Mutating a minibinder against ribonuclease P protein component 1

The target is ribonuclease P protein component 1 from Thermoproteota.

Target sequence: MKINKKNLIYHEIIGLYVCIVKHLDPSIEGKCGKILYETKNTIIIETNKGKATILKKGAIFEIKIDNERVVVLGDNLIGRPEDRIKKILK

Starting binder sequence: MTIKEFLRKILRELRRRQERKGVKDIEKVLSEFEIILKAIFSLNLEEFPDGTTFNIVLLAPLKKDPSEHETFAITASKKELEKVKRDSQ

Backbone model:
Amino acid sequence: MKINKKNLIYHEIIGLYVCIVKHLDPSIEGKCGKILYETKNTIIIETNKGKATILKKGAIFEIKIDNERVVVLGDNLIGRPEDRIKKILK
Amino acid sequence: MTIKEFLRKILRELRRRQERKGVKDIEKVLSEFEIILKAIFSLNLEEFPDGTTFNIVLLAPLKKDPSEHETFAITASKKELEKVKRDSQ
Repeated sequence: MKINKKNLIYHEIIGLYVCIVKHLDPSIEGKCGKILYETKNTIIIETNKGKATILKKGAIFEIKIDNERVVVLGDNLIGRPEDRIKKILK
Repeated sequence: MTIKEFLRKILRELRRRQERKGVKDIEKVLSEFEIILKAIFSLNLEEFPDGTTFNIVLLAPLKKDPSEHETFAITASKKELEKVKRDSQ
């Protein structure tokens, strides 16, 4: 399935470029990088200064897909991709 | 339009979806939209290319099975968001 704004929260997000718009930890706001890996509760991104582990809860992520910016609550990305995909309606 | 007028427009759309798709908790979904919208306003929108679109993605649970969700993507251009921000000053 090709990733887009409607399926992003159910799709594997590894490889996408993300920026942290807002976070409970303000020191990571504005960090950007390619998503290398995710767990139930975190994403791991590669920044220009190395890998960073970012909690999904309480975050607002901006994910770049082509010329579009998809803005989503990190709370809506909690769970592994395979568990999130079970929420898709047919 | 102001942020309040914009939120009212979105609420109207969410209510239409509630009737047609059987979603619930649209007031909570609207509050989540407002949180995201204000976070976008805190960005330096000038840094984005002029053709940029923002897609705010929200989940609403279904009345028939609250473990299942309907996905909404609300699209706004950079230009539209800049105008809402200005009109809300």

All structures and effects here are computed rather than measured, with each outcome resting on a rating of the predicted interface.

What does Asn55→Ser do in the binder's first strand? The modelled interaction gets stronger, and this variant becomes the parent, the design on which further mutations are made. Serine gives up a hydrogen bond to target Lys5, but keeps the one to target Glu68, now packs against that residue too, and preserves the backbone pairing with target Arg69 and Val71. A shorter polar side chain may fit better where the two strands meet.

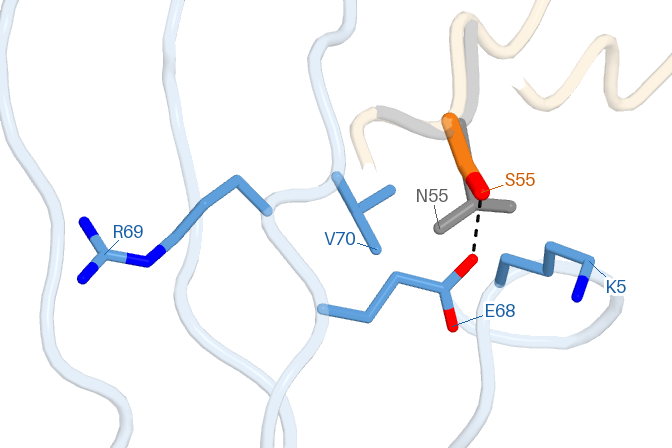
Asn55→Ser beside target Lys5, Glu68, Arg69 and Val70, with the old side chain gray, the new one orange and target residues blue. Throughout, dashed lines are the polar contacts of just the one model drawn; the discussion ignores those that don't recur across predictions.

How does Ile56→Val fare, one position along? It is predicted to diminish binding. Either side chain only grazes target Val71, while binder Ala73 loses a contact with target Lys6 gained in the previous round. The missing methyl group may matter mainly for the binder's own packing.

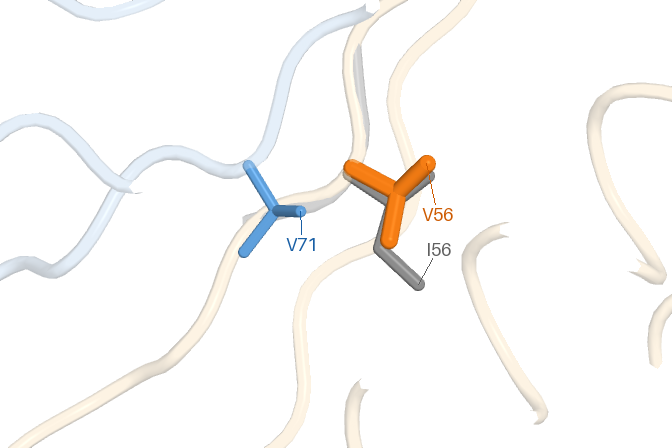
Ile56→Val beside target Val71.

What follows from Ile40→Gln + Phe54→Tyr? The modelled interaction gets much weaker, and the binder cannot be placed reliably. In the parent, Ile40 in the second helix rests on target Val71, and Phe54 in the first strand lies against target Arg69. Both mutations add polarity where nonpolar packing may be needed, but their effects cannot be separated.

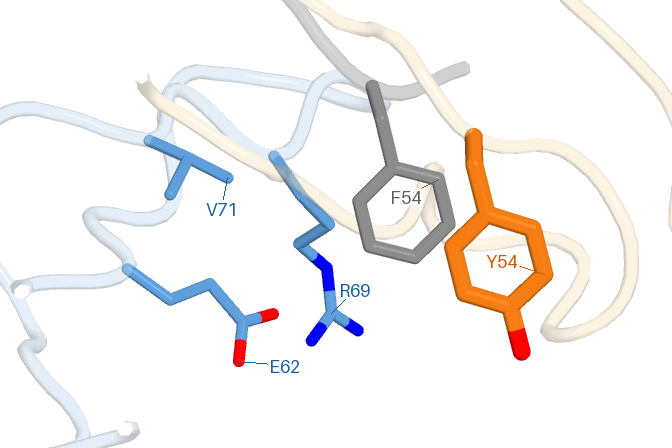
Phe54→Tyr laid onto the parent's pose, with target Glu62, Arg69 and Val71.

What happens with Leu43→Ala, in the loop after the second helix? Predicted binding diminishes sharply, leaving no dependable arrangement of the complex. The leucine packs against target Val21, and alanine is probably too short to cover that hydrophobic spot.

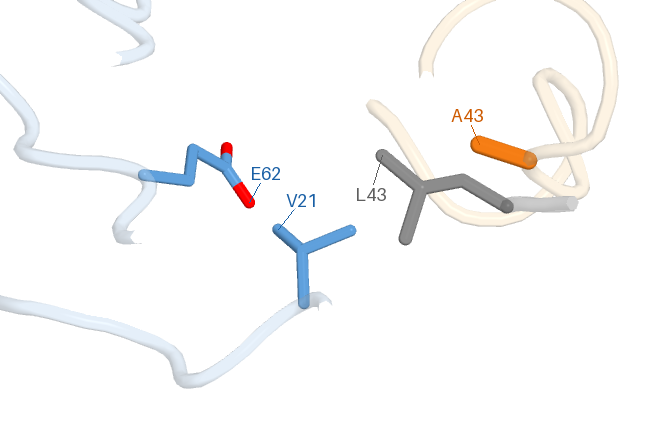
Leu43→Ala superimposed on the parent's pose, with target Val21 and Glu62.

How does the binder respond to Leu59→Ser + Ala73→Gln, in its first and second strands? The modelled interaction becomes far weaker. Leu59 packs against target Ile9 and Asn76; serine still touches the former and makes hydrogen bonds to target Tyr10 and, through backbone, Asn76. Gln73 meets target Lys5 and Lys6 as alanine does. The new bonds may not repay the lost hydrophobic bulk, though the larger glutamine could also be responsible.

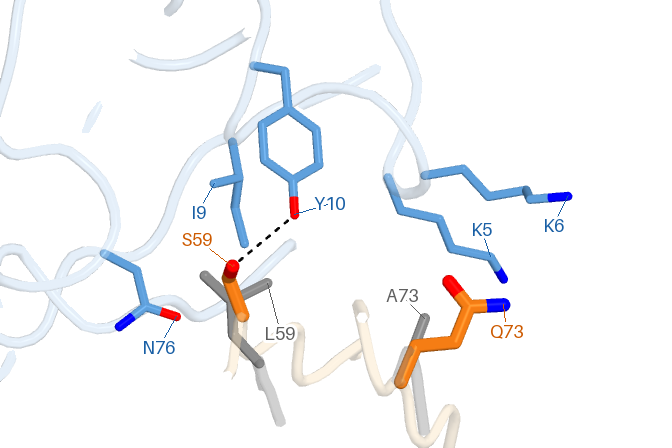
Leu59→Ser + Ala73→Gln among target Lys5, Lys6, Ile9, Tyr10 and Asn76.

What is the effect of Phe54→Val alone? It is predicted to diminish binding greatly, and the binder's placement becomes uncertain. Valine is hydrophobic and suits a strand, so the loss suggests that the ring's size or flat face matters against the long side chain of target Arg69.

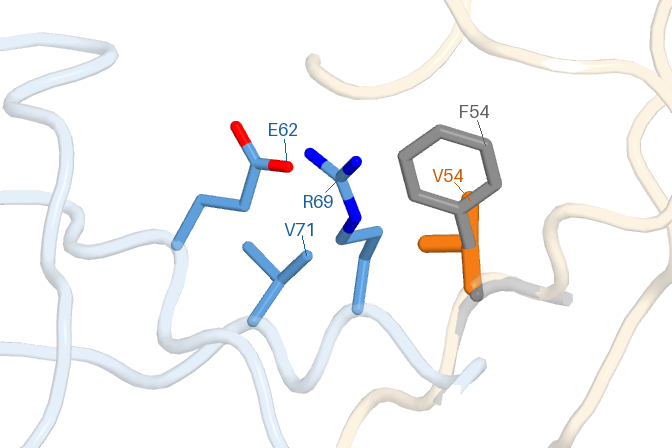
Phe54→Val laid onto the parent's pose, near target Glu62, Arg69 and Val71.

Where does Thr52→Ser, in the loop before the first strand, leave the design? Predicted binding is about the same, and the parent stays. Threonine only brushes target Asn67 and Arg69, whereas serine makes a hydrogen bond to that arginine. Losses elsewhere, including the backbone bond from binder Thr53 to the same arginine, may cancel the gain.

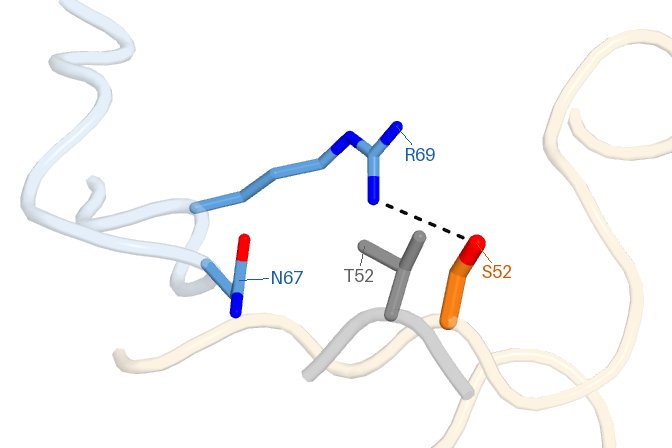
Thr52→Ser beside target Asn67 and Arg69.

What about Phe54→Ala? The modelled interaction gets much weaker. Alanine hardly reaches target Arg69, and binder Phe48 loses its contact with target Glu62. Together with the valine result, this suggests that the ring at binder position 54 supports the packing around it.

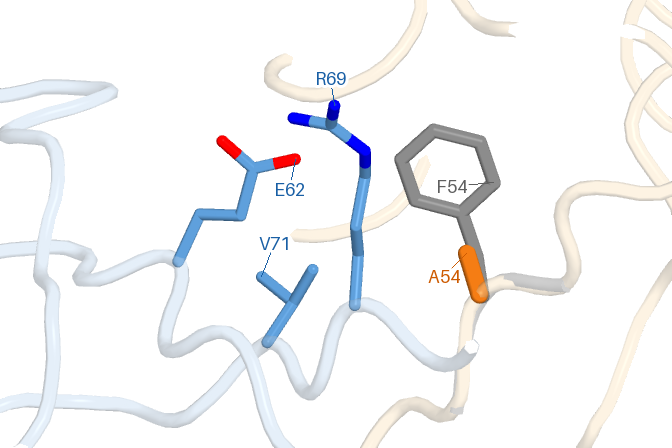
Phe54→Ala with target Glu62, Arg69 and Val71.

How does the loop mutation Phe48→Glu compare with the parent? The modelled interaction is essentially unchanged, so the mutation is not kept. Phenylalanine packs against target Glu62 and Arg69; glutamate forms a salt bridge with the arginine but sits near the like charge of target Glu62. Attraction and new contacts from binder Thr52 and Thr53 plausibly balance the repulsion and lost packing.

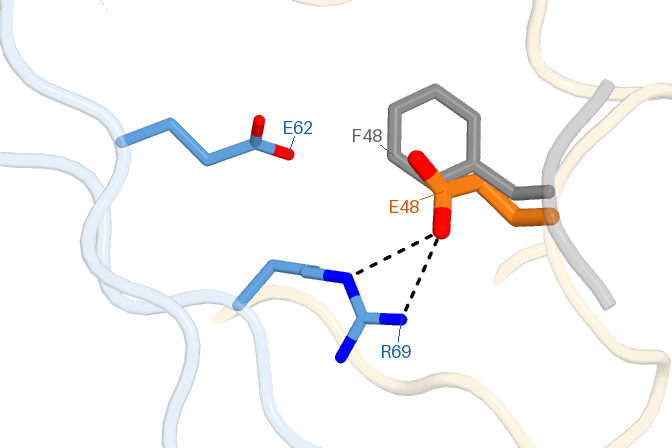
Phe48→Glu beside target Glu62 and Arg69.

What comes of Ala39→Leu + Ile40→Val in the second helix? The pair is predicted to diminish binding strongly. Ala39 touches target Lys22, and leucine extends that reach to target Val21 and Ile60. However, Val40 scarcely meets target Val71, where isoleucine packs, and binder Leu43 loses target Val21. Crowding by one mutation, a gap left by the other, or both could be the cause.

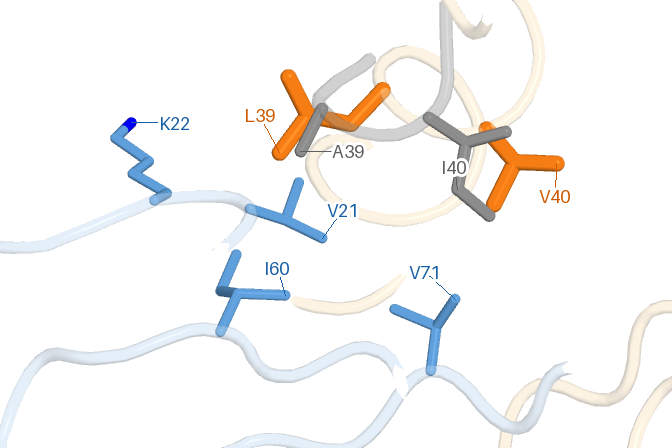
Ala39→Leu + Ile40→Val with target Val21, Lys22, Ile60 and Val71.

What does Ile56→Val + His69→Thr bring? The modelled interaction gets weaker. In the second strand, His69 skims target Tyr10, and threonine adds only a faint touch on target Lys87. Binder position 56 remains marginal to target Val71. Since Val56 is unfavorable alone, this round says little about Thr69.

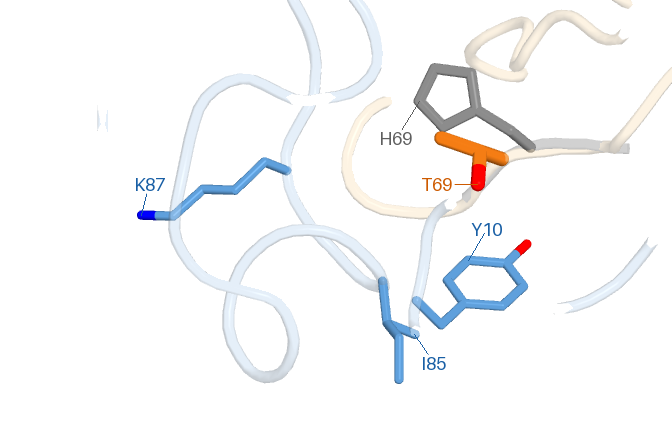
His69→Thr near target Tyr10, Ile85 and Lys87.

And Ile56→Trp? Predicted binding falls steeply, with no reliable docked arrangement. Isoleucine here makes little contact with target Val71, yet both a smaller and a larger replacement do worse. A likely reading is that it fits a space within the binder and steadies the pairing strand.

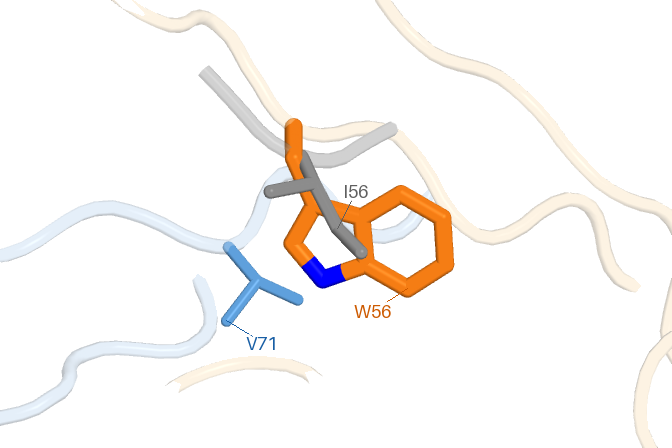
Ile56→Trp superimposed on the parent's pose, with target Val71.

How does Leu59→Gln + Thr71→Asn turn out? It is predicted to diminish binding. Gln59 retains leucine's contacts with target Ile9 and Asn76. In the second strand, Asn71 keeps the hydrogen bond to target Tyr10 and adds packing against target Ile9 and Tyr10. These contacts do not explain the decline, though placing polar amides against an isoleucine may carry a cost.

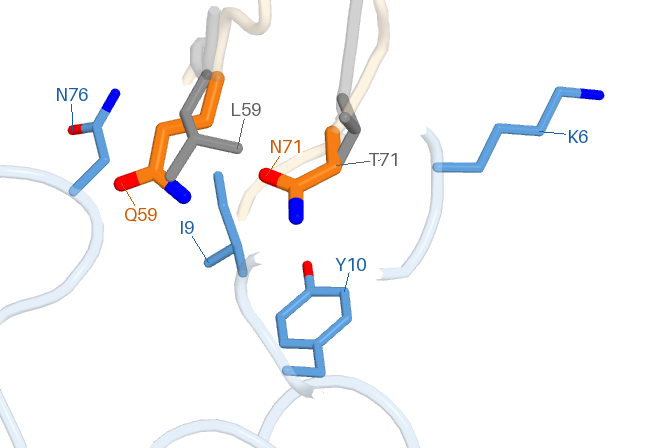
Leu59→Gln + Thr71→Asn among target Lys6, Ile9, Tyr10 and Asn76.

What results from Pro49→Leu + Ala73→Ser? The modelled interaction weakens. Neither residue at binder loop position 49 makes lasting contact with the target. Ser73 keeps target Lys5 but loses target Lys6, while binder Thr75 gains a hydrogen bond to target Lys5. A looser loop without proline could contribute, but neither mutation is isolated.

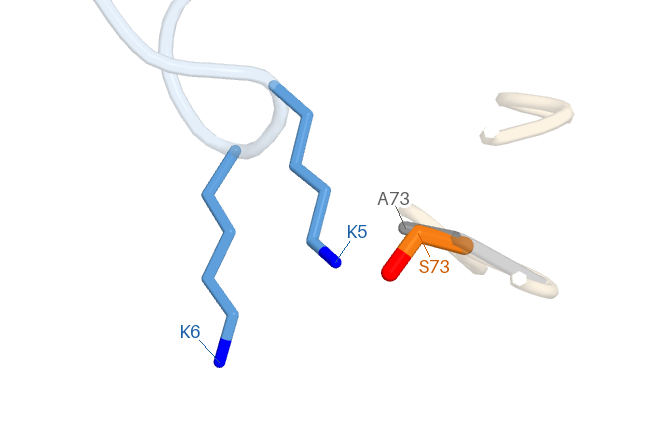
Ala73→Ser beside target Lys5 and Lys6.

Does Ser42→Thr in the second helix change anything? It is predicted to diminish binding severely, and no trustworthy placement emerges. Serine's glancing contact with target Lys22 does not account for so large an effect. Threonine's branched side chain might strain the helix or crowd its neighbors.

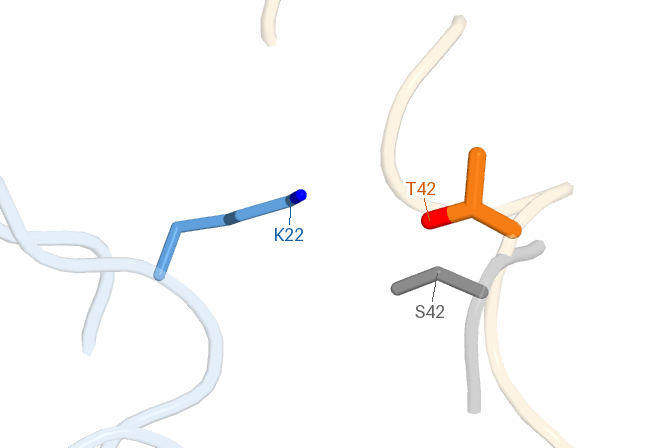
Ser42→Thr laid onto the parent's pose, with target Lys22.

What does Glu32→Gln + Ile36→Ala do, earlier in that helix? The modelled interaction gets far weaker, and the complex has no well-defined geometry. In the parent both residues lie against target Leu73, and binder Ile36 also covers target Val71. Losing that hydrophobic cover is a plausible cause, although the removed charge may share the blame.

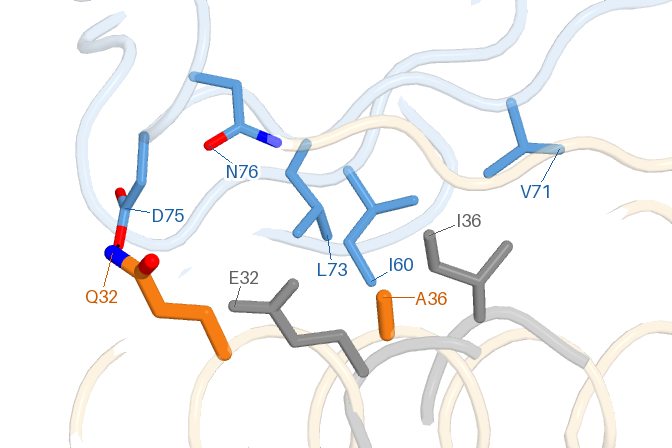
Glu32→Gln + Ile36→Ala with target Ile60, Val71, Leu73, Asp75 and Asn76.

How does Ile36→Leu + Thr71→Pro fare? The pair is predicted to boost binding, and this variant becomes the parent. Leu36 keeps target Val71 and Leu73 and also reaches target Ile60 and Val72. Pro71 gives up the hydrogen bond to target Tyr10 and has no persistent target contact. Elsewhere, binder Ala39 gains target Ile60, binder Val57 gains target Val70, and binder His69 forms a backbone hydrogen bond with target Lys87. Broader hydrophobic packing may explain the gain, but proline could also help by reshaping the second strand.

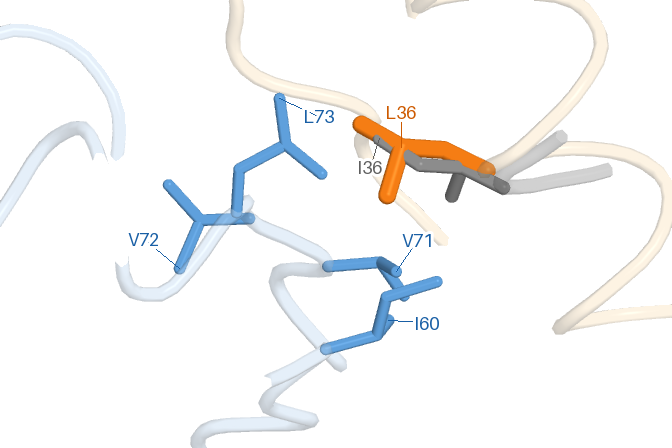
Ile36→Leu with target Ile60, Val71, Val72 and Leu73.

What happens when this parent takes Thr53→Asp + Leu62→Phe? The modelled interaction gets weaker. Asp53 preserves the first strand's backbone bond to target Arg69, and neither residue at binder loop position 62 holds a steady target contact. The bond between binder His69 and target Lys87 disappears. That loss may matter, as might a new negative charge near target Glu68.

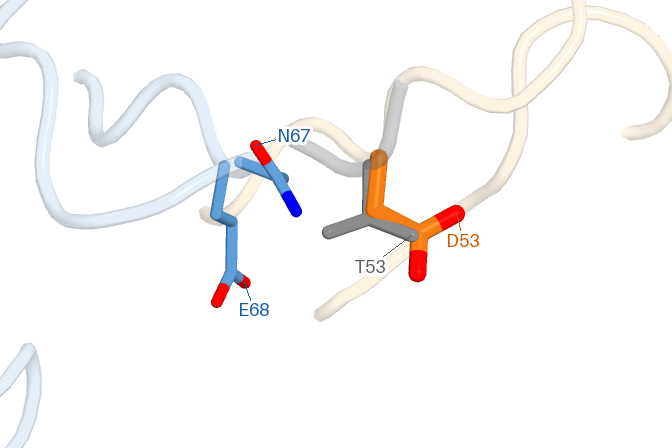
Thr53→Asp beside target Asn67 and Glu68.

The best design overall carries Ile36→Leu + Asn55→Ser + Thr71→Pro. Its interface is confidently predicted, and its modelled interaction is far stronger than that of the starting binder.

Its sequence: MTIKEFLRKILRELRRRQERKGVKDIEKVLSEFEILLKAIFSLNLEEFPDGTTFSIVLLAPLKKDPSEHEPFAITASKKELEKVKRDSQ

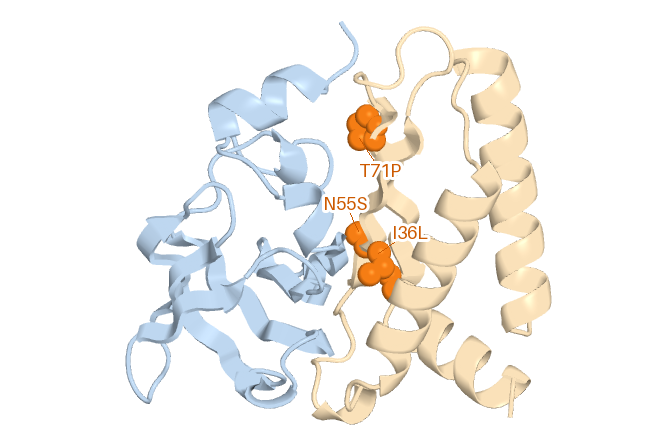
The whole complex, with the target pale blue, the binder pale orange and the side chains of binder Leu36, Ser55 and Pro71 as orange spheres.

Against this target, the predictions favor a binder strand whose backbone at positions 53, 55 and 57 pairs with target Arg69 and Val71. Along it they favor phenylalanine at 54 against target Arg69, a small hydrogen-bonding serine at 55 by target Glu68, and isoleucine at 56, probably for internal support. Nonpolar Val57 and Leu59 on the binder cover target Ile9. Alongside the strand, they favor sizeable aliphatic residues, binder Leu36, Ile40 and Leu43, over the target's hydrophobic patch of Val21, Ile60, Val71 and Leu73.

The binder tolerates glutamate at 48 or serine at 52, and the best design does without a hydrogen bond from position 71. The predictions argue against shrinking binder Leu43 or Phe54, resizing Ile56, or putting threonine at 42. Less directly, from paired mutations, they discourage smaller side chains at 36 and 40 and polar ones at 40 and 59. Added hydrogen bonds or a salt bridge bring no predicted gain in these rounds when existing packing is lost along the way.